How can a binder grip a largely helical surface where leucines and alanines lie among lysines, arginines and a glutamate? It must cover the nonpolar parts without stranding charges away from water. The target is a nuclear transport factor 2 family protein from Phenylobacterium sp., and the binder is a nanobody, numbered sequentially along its chain.

Target: MPSQDDTRLTLERYAAAWLKGDLPTLSALYADDIVFTYLGQHGLAGRHEGKPRALAALAEFTRRTGRRLKAVTDVMAGPNLGALVVREAMGPDAVEVTRVLVYTVRGGLMRTCTIYDEDPALIDRLVGDKPL

Starting nanobody: QVQLQESGGGLVQAGGSLRLSCAASGSISSAFLIGWYRQAPGKQRELVAAIIIRRYIYYANSVKGRFTISRDNAANTVYLQMNSLKPEDTAVYYCNVDFLGRGLNNLDYWGQGTQVTVSS

The two are predicted to dock like this:
Amino acid sequence: MPSQDDTRLTLERYAAAWLKGDLPTLSALYADDIVFTYLGQHGLAGRHEGKPRALAALAEFTRRTGRRLKAVTDVMAGPNLGALVVREAMGPDAVEVTRVLVYTVRGGLMRTCTIYDEDPALIDRLVGDKPL
Amino acid sequence: QVQLQESGGGLVQAGGSLRLSCAASGSISSAFLIGWYRQAPGKQRELVAAIIIRRYIYYANSVKGRFTISRDNAANTVYLQMNSLKPEDTAVYYCNVDFLGRGLNNLDYWGQGTQVTVSS
Repeated sequence: MPSQDDTRLTLERYAAAWLKGDLPTLSALYADDIVFTYLGQHGLAGRHEGKPRALAALAEFTRRTGRRLKAVTDVMAGPNLGALVVREAMGPDAVEVTRVLVYTVRGGLMRTCTIYDEDPALIDRLVGDKPL
Repeated sequence: QVQLQESGGGLVQAGGSLRLSCAASGSISSAFLIGWYRQAPGKQRELVAAIIIRRYIYYANSVKGRFTISRDNAANTVYLQMNSLKPEDTAVYYCNVDFLGRGLNNLDYWGQGTQVTVSS
């Protein structure tokens, strides 16, 4: 049964794994059919459907942006949606930005993720125009 | 650090097959992504196939059903079996190993590439 408690527990597990760099646990929390969406005007923008493609896009985004998690500042959970508010350092200058990751969670697994960036222009510049 | 050496490229007629190998000088078992990229003349480098967290397999739509990625963990080697090759598969193929780290900048390694040429 979906609930706010189930959504919160799932996001808390994800946040804890992310802070530890536990990539296998992060990946296991994605549904096989997850849809991962980057907003913006860069080569990775748009929908990435399915776990293998979503994970490949995450790796490529990380490589291009050099992103590093600094903090998970809030975990929000409703009955259908959840969100993580995070601070990440970006690029060689380690510019710190806030990101909001909005999820749908069902059965303890993340089904969709849409990422909202405080500074979309910075992200566009770091990612560039190359596709996946 | 880790050095990657590709082999197995060459000239082949359309419809033919090639098997690429990428030997790593050290352990790649903890890599987040082990994959093959390619770059054709005048085009941007693209991800062709990848093994992610030792279990999830990605293929670009242009190669699904024709290419198979696999690995030999004991040998620190990754393979790309390329069947039903087409002239549009002509490119330099690069092996990539990406270790996503906690708060670290890009921990990835690239080979020098191996040329695949598919004649019509």

All structures and effects here come from computational prediction rather than measurement. Each design makes replacements in the incumbent, the best nanobody so far.

## Design 1

Problem: Binder F32 rests on target L23, L55 and A59, binder I52 meets target P52, L55 and A56, and both replaced aspartates form salt bridges with target R63. What does F32K+I52V+D98N+D108N do?

Solution: The predicted effect is strongly negative, and no reliable binding arrangement emerges. Charge in a nonpolar patch and the loss of salt bridges are both plausible causes.

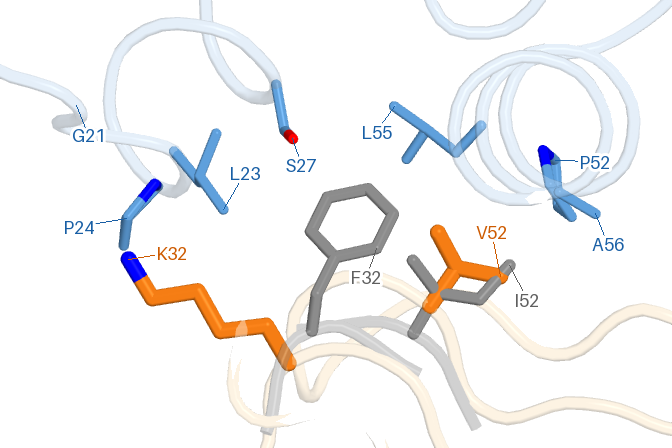
I52V and F32K overlaid on the earlier pose near target L23, L55 and A56, with old side chains gray, new ones orange and target residues blue. Only one of the repeated predictions is pictured each time, with dashes for its possible hydrogen bonds; some don't hold up in repeat predictions, and the text doesn't count them.

## Design 2

Problem: Binder L104 grazes target R67 and R68, while binder D108 pairs with target R63. How does L104F+D108P fare?

Solution: The calculation heavily disfavors it and cannot place the nanobody confidently. Proline removes a charge and restricts the backbone, though the bulkier phenylalanine may also contribute.

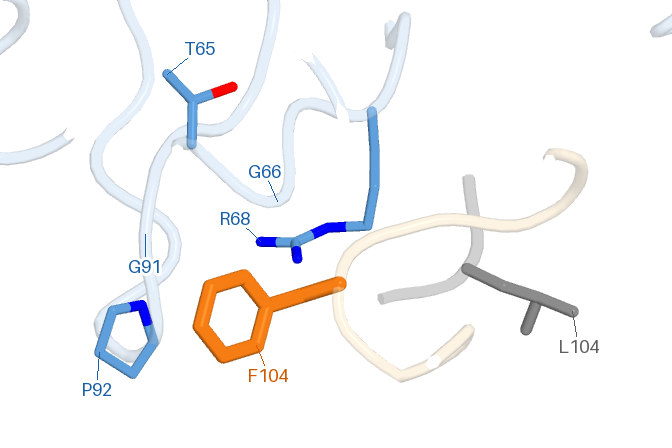
L104F overlaid on the earlier pose near target G66 and R68.

## Design 3

Problem: Neither binder R54 nor N106 touches the target consistently. Does R54G+N106P matter?

Solution: It is predicted to boost binding and becomes the incumbent. Binder P106 settles against target T62 and G66, while binder G54 makes no lasting contact and R102 leaves target G21. Proline may steady CDR3 as well as add contact, but neither replacement is tested alone.

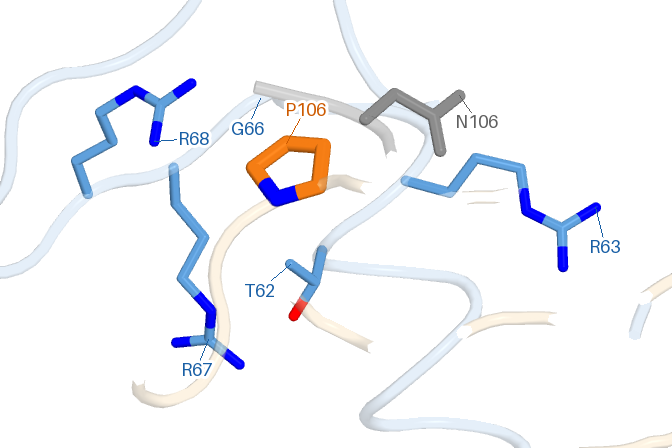
N106P beside target T62 and G66.

## Design 4

Problem: Binder I53 lies against target L23, and binder R102 now lacks a steady partner. What follows from I53V+R102E?

Solution: The predicted effect is about neutral, so the incumbent stays. Valine keeps the contact with target L23, suggesting a smaller branched chain suffices. Binder E102 reaches target K20 without evident benefit.

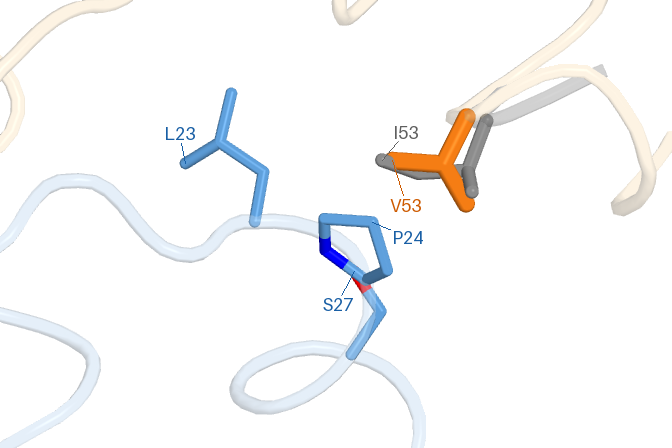
I53V near target L23, P24 and S27.

## Design 5

Problem: Binder L33 touches target A56, and binder G103 skims target G21. What happens with L33F+G103R?

Solution: The pair is predicted to diminish binding sharply, leaving no dependable pose. Both add bulk, and arginine also costs the loop glycine's flexibility, so either could be responsible.

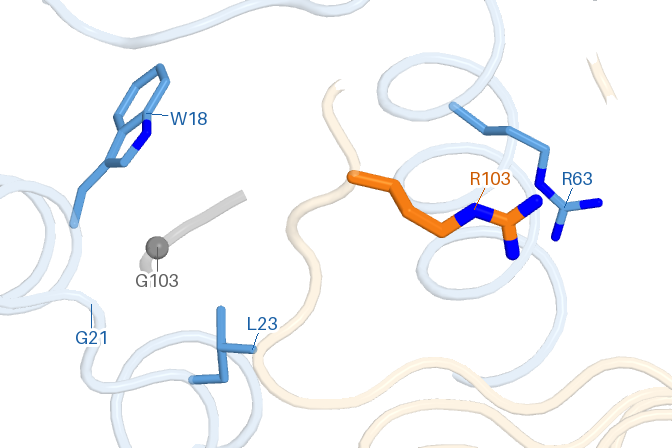
G103R overlaid on the earlier pose near target W18, G21 and L23.

## Design 6

Problem: Binder I53 contacts target L23, and binder I57 brushes target P52. In CDR3, N105 meets target R68, and P106 meets target T62 and G66. What is the effect of I53G+I57A+N105S+P106G?

Solution: It is strongly disfavored by the calculation. Binder G53 and S105 only graze the target, G106 disengages, and A57 still brushes target P52. Contacts from binder L33, Q44 and L47 also disappear. Trimming so many side chains probably sacrifices both packing and loop stiffness.

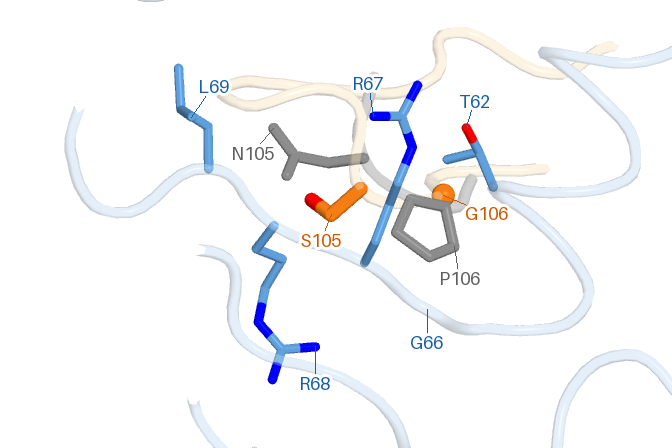
N105S and P106G near target T62, G66 and R68.

## Design 7

Problem: Binder R102 has no regular partner, whereas binder L104 leans on target W18. Where does R102E+L104G lead?

Solution: Predicted binding is essentially unchanged, and the incumbent remains. Binder G104 forms a backbone hydrogen bond with target G66, as binder Q44 does with the backbone of target K130, while binder E102 grazes target R68. These gains may offset the missing leucine and binder P106's lost contact with target G66.

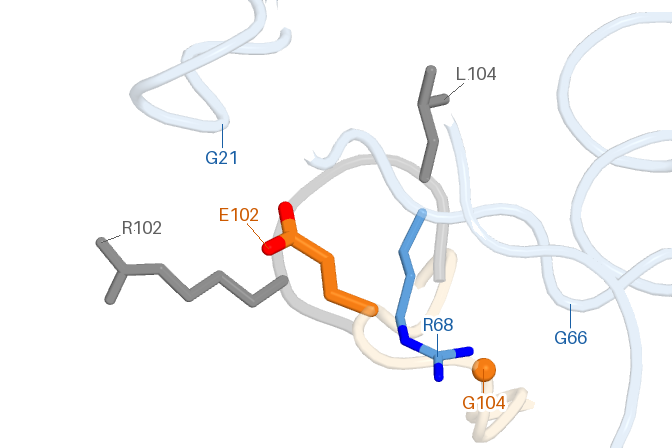
L104G and R102E near target G21, G66 and R68, with the old binder overlaid on the new pose.

## Design 8

Problem: Binder L33 sits against target A56, and binder I57 only brushes target P52. How does L33F+I57F compare?

Solution: The predicted effect is negative. Binder F33 reaches target A59 and R63, while F57 stays marginal. The nanobody shifts, gaining some tyrosine contacts but separating its F32, I52 and L100 from target L55, P52 and L23, respectively. The ring at 33 may displace this nonpolar cluster.

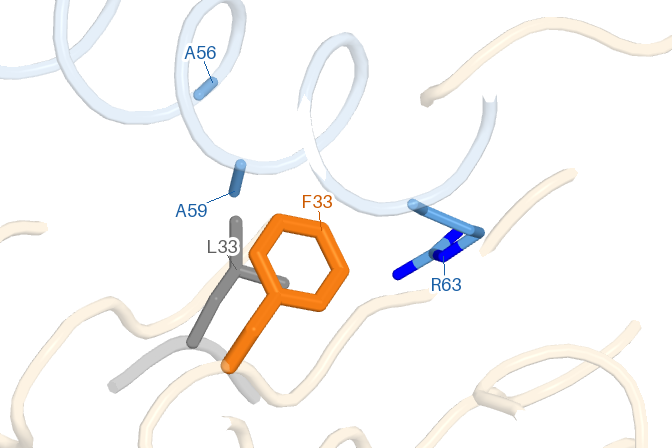
L33F beside target A56, A59 and R63.

## Design 9

Problem: Binder I53 and L100 both touch target L23, and the latter also covers target A59 and T62. What comes of I53Y+L100F?

Solution: The calculation disfavors this by a wide margin and finds no convincing pose. The space around target L23 may be too tight for one or both rings.

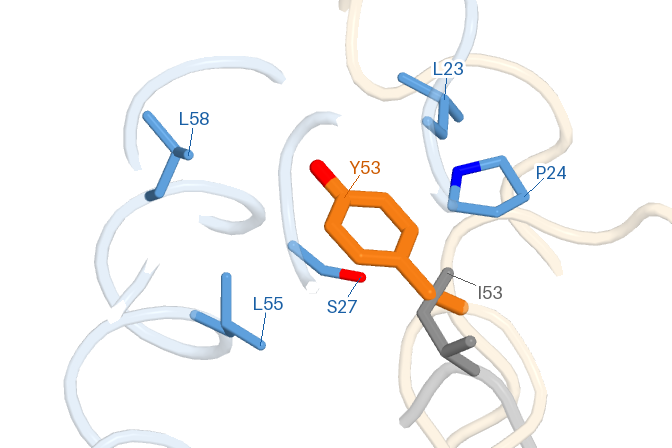
I53Y near target L23, P24 and S27.

## Design 10

Problem: Binder Y56 and N96 hydrogen-bond to target K51 and R63, respectively. Binder Y58 covers target P52, R53 and L132, and binder L100 covers target L23, A59 and T62. What does Y56Q+Y58L+N96E+L100Q bring?

Solution: A large drop in binding is predicted, with no trustworthy complex. Losing broad aromatic faces and making position 100 polar probably outweighs any attraction between the new glutamate and target R63.

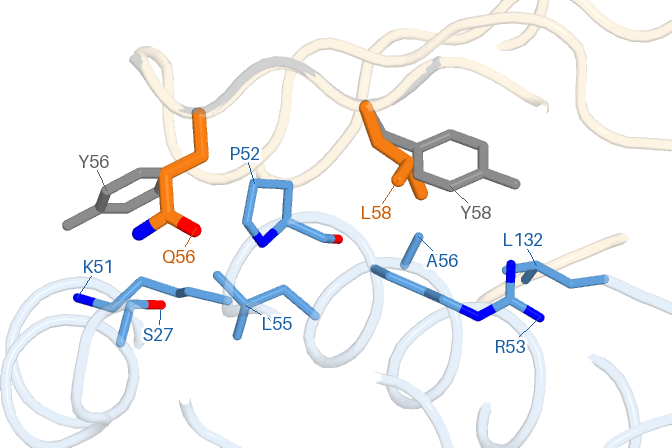
Y58L and Y56Q overlaid on the earlier pose near target K51, P52 and R53.

## Design 11

Problem: Binder I52 contacts target P52, L55 and A56. Binder I53 meets target L23, binder N105 meets target R68, and binder R102 is unengaged. How does I52L+I53V+R102E+N105E fare?

Solution: The predicted effect is positive, making this the incumbent. Binder L52 keeps target L55 and A56, binder V53 moves to target P24 and S27, and binder Y37 gains packing against target E60. Neither new glutamate holds a steady contact. Since I53V+R102E was neutral, leucine's shape or the added charge at 105 may matter, though neither is isolated.

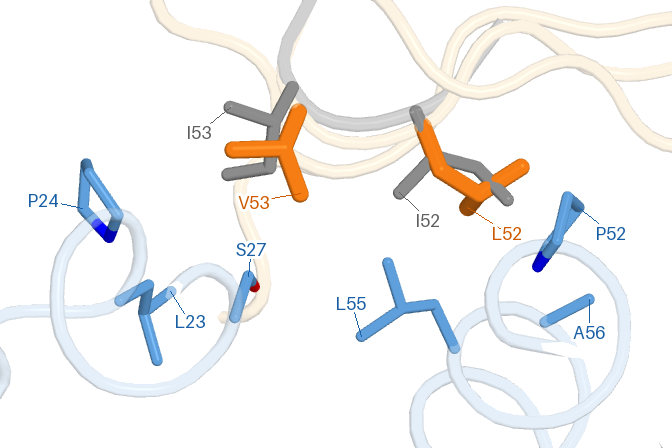
I52L and I53V near target P24, S27, L55 and A56.

## Design 12

Problem: Binder F32 covers target L23, L55 and A59, and binder Y58 covers target P52, R53 and L132. What results from F32Y+Y58G?

Solution: Predicted binding diminishes greatly, and the nanobody's placement becomes uncertain. The added hydroxyl may be unwelcome among leucines, while glycine removes an entire packing surface.

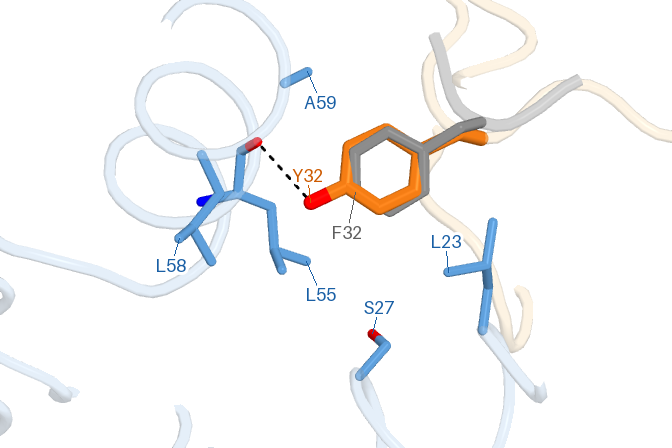
F32Y near target L23, L55 and A59.

## Design 13

Problem: Binder L33 now just grazes target A59, while binder L100 contacts target L23, A59 and T62. What does L33V+L100I change?

Solution: It is disfavored by the calculation. Binder V33 stays marginal, and I100 retains only target L23. Binder F32 trades target L55 for L58, and small gains elsewhere do not compensate. Branching nearer the backbone may fit these positions less well.

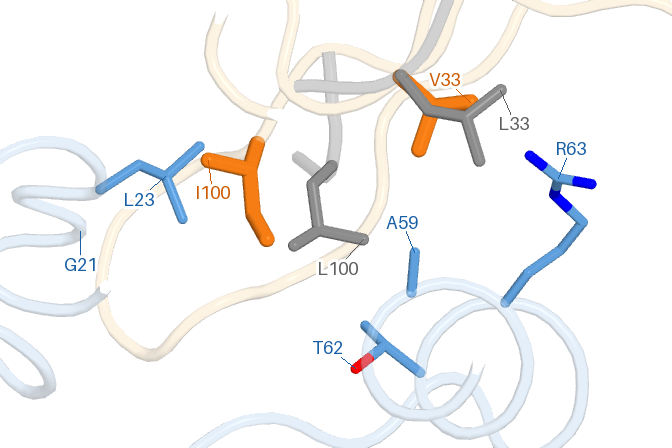
L100I and L33V near target L23, A59 and T62.

## Design 14

Problem: Binder F32 spans target L23, L55 and A59, and binder G103 skims target R68. What is predicted for F32M+G103F?

Solution: The pair is predicted to diminish binding. Binder M32 holds only target L23, binder F103 finds no steady partner, and binder L100 loses target T62. Flexible methionine probably covers the patch less fully than a flat ring, though F103 may share the blame.

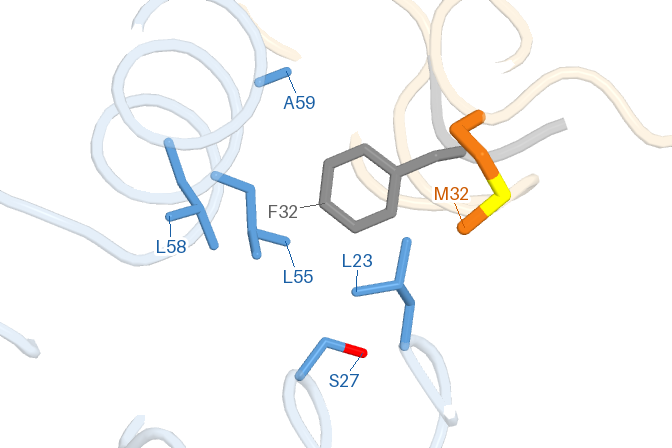
F32M near target L23, L55 and A59.

## Design 15

Problem: Binder L52 rests on target L55 and A56, and binder F99 brushes target L23. How does L52K+F99Y compare?

Solution: Its predicted effect is severely negative, with no credible pose. Lysine puts positive charge on a nonpolar spot near target K51 and R53, a likely cost, although the tyrosine's role is unresolved.

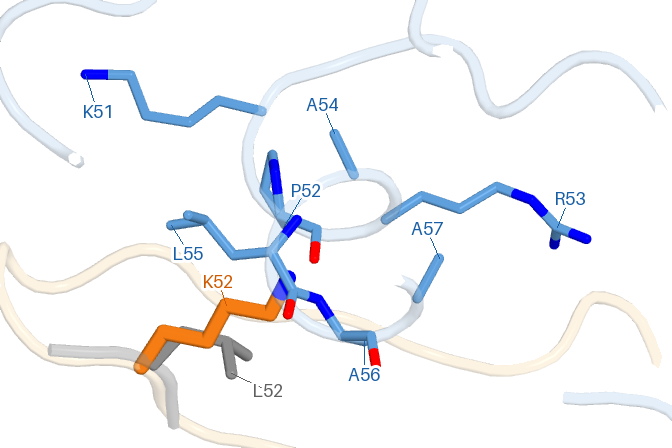
L52K overlaid on the earlier pose near target K51, R53, L55 and A56.

## Design 16

Problem: Binder D98 forms a salt bridge with target R63, and binder E102 has no consistent contact. What does D98L+E102D do?

Solution: The calculation favors it, and it becomes the incumbent. Binder L98 packs against target A59, while binder D102 grazes target L19, K20 and G21. Binder L100 releases target A59 and T62, but binder F32, V53 and Y58 gain target L58, L23 and A56, respectively. Extra nonpolar coverage may outweigh the lost bridge because binder D108 still pairs with target R63, though the two replacements are not separated.

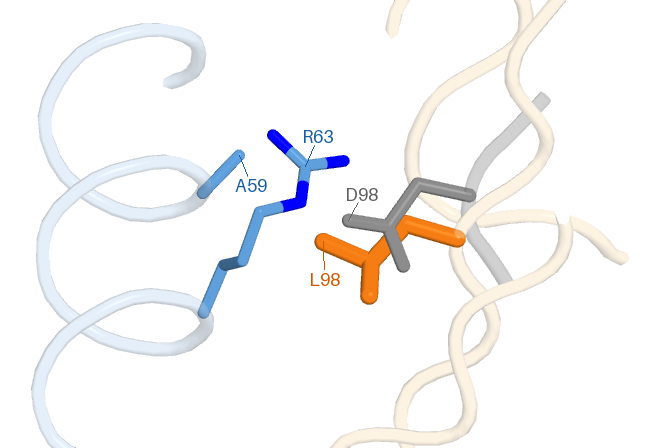
D98L beside target A59 and R63.

## What this target wants

Design 16 is the overall best, ranking far above the start with a confidently predicted interface. It carries R54G+N106P, I52L+I53V+R102E+N105E and D98L+E102D.

Final nanobody: QVQLQESGGGLVQAGGSLRLSCAASGSISSAFLIGWYRQAPGKQRELVAAILVGRYIYYANSVKGRFTISRDNAANTVYLQMNSLKPEDTAVYYCNVLFLGDGLEPLDYWGQGTQVTVSS

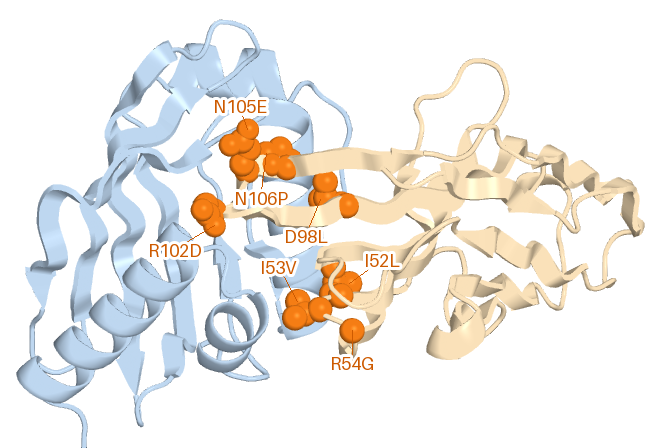
The final complex, with the target pale blue, the binder pale orange and side chains that differ from the start as orange spheres.

The predictions favor close nonpolar coverage of target L23, L55, A56 and A59, using binder F32, leucines at 52, 98 and 100, and a modest branched side chain at 53. Binder Y56 and Y58 supply aromatic faces around target K51, P52 and R53. Target R63 keeps polar partners in binder Y37, N96 and D108, and binder P106 fits against target T62 and G66. Binder position 102 accepts either charge.

The predictions argue against charged or polar groups at binder 32, 52 and 100, added bulk at 33, 53, 100 and 103, and removing the tyrosines at 56 and 58 or the aspartate at 108. Because replacements always came in combination, these preferences remain inferences.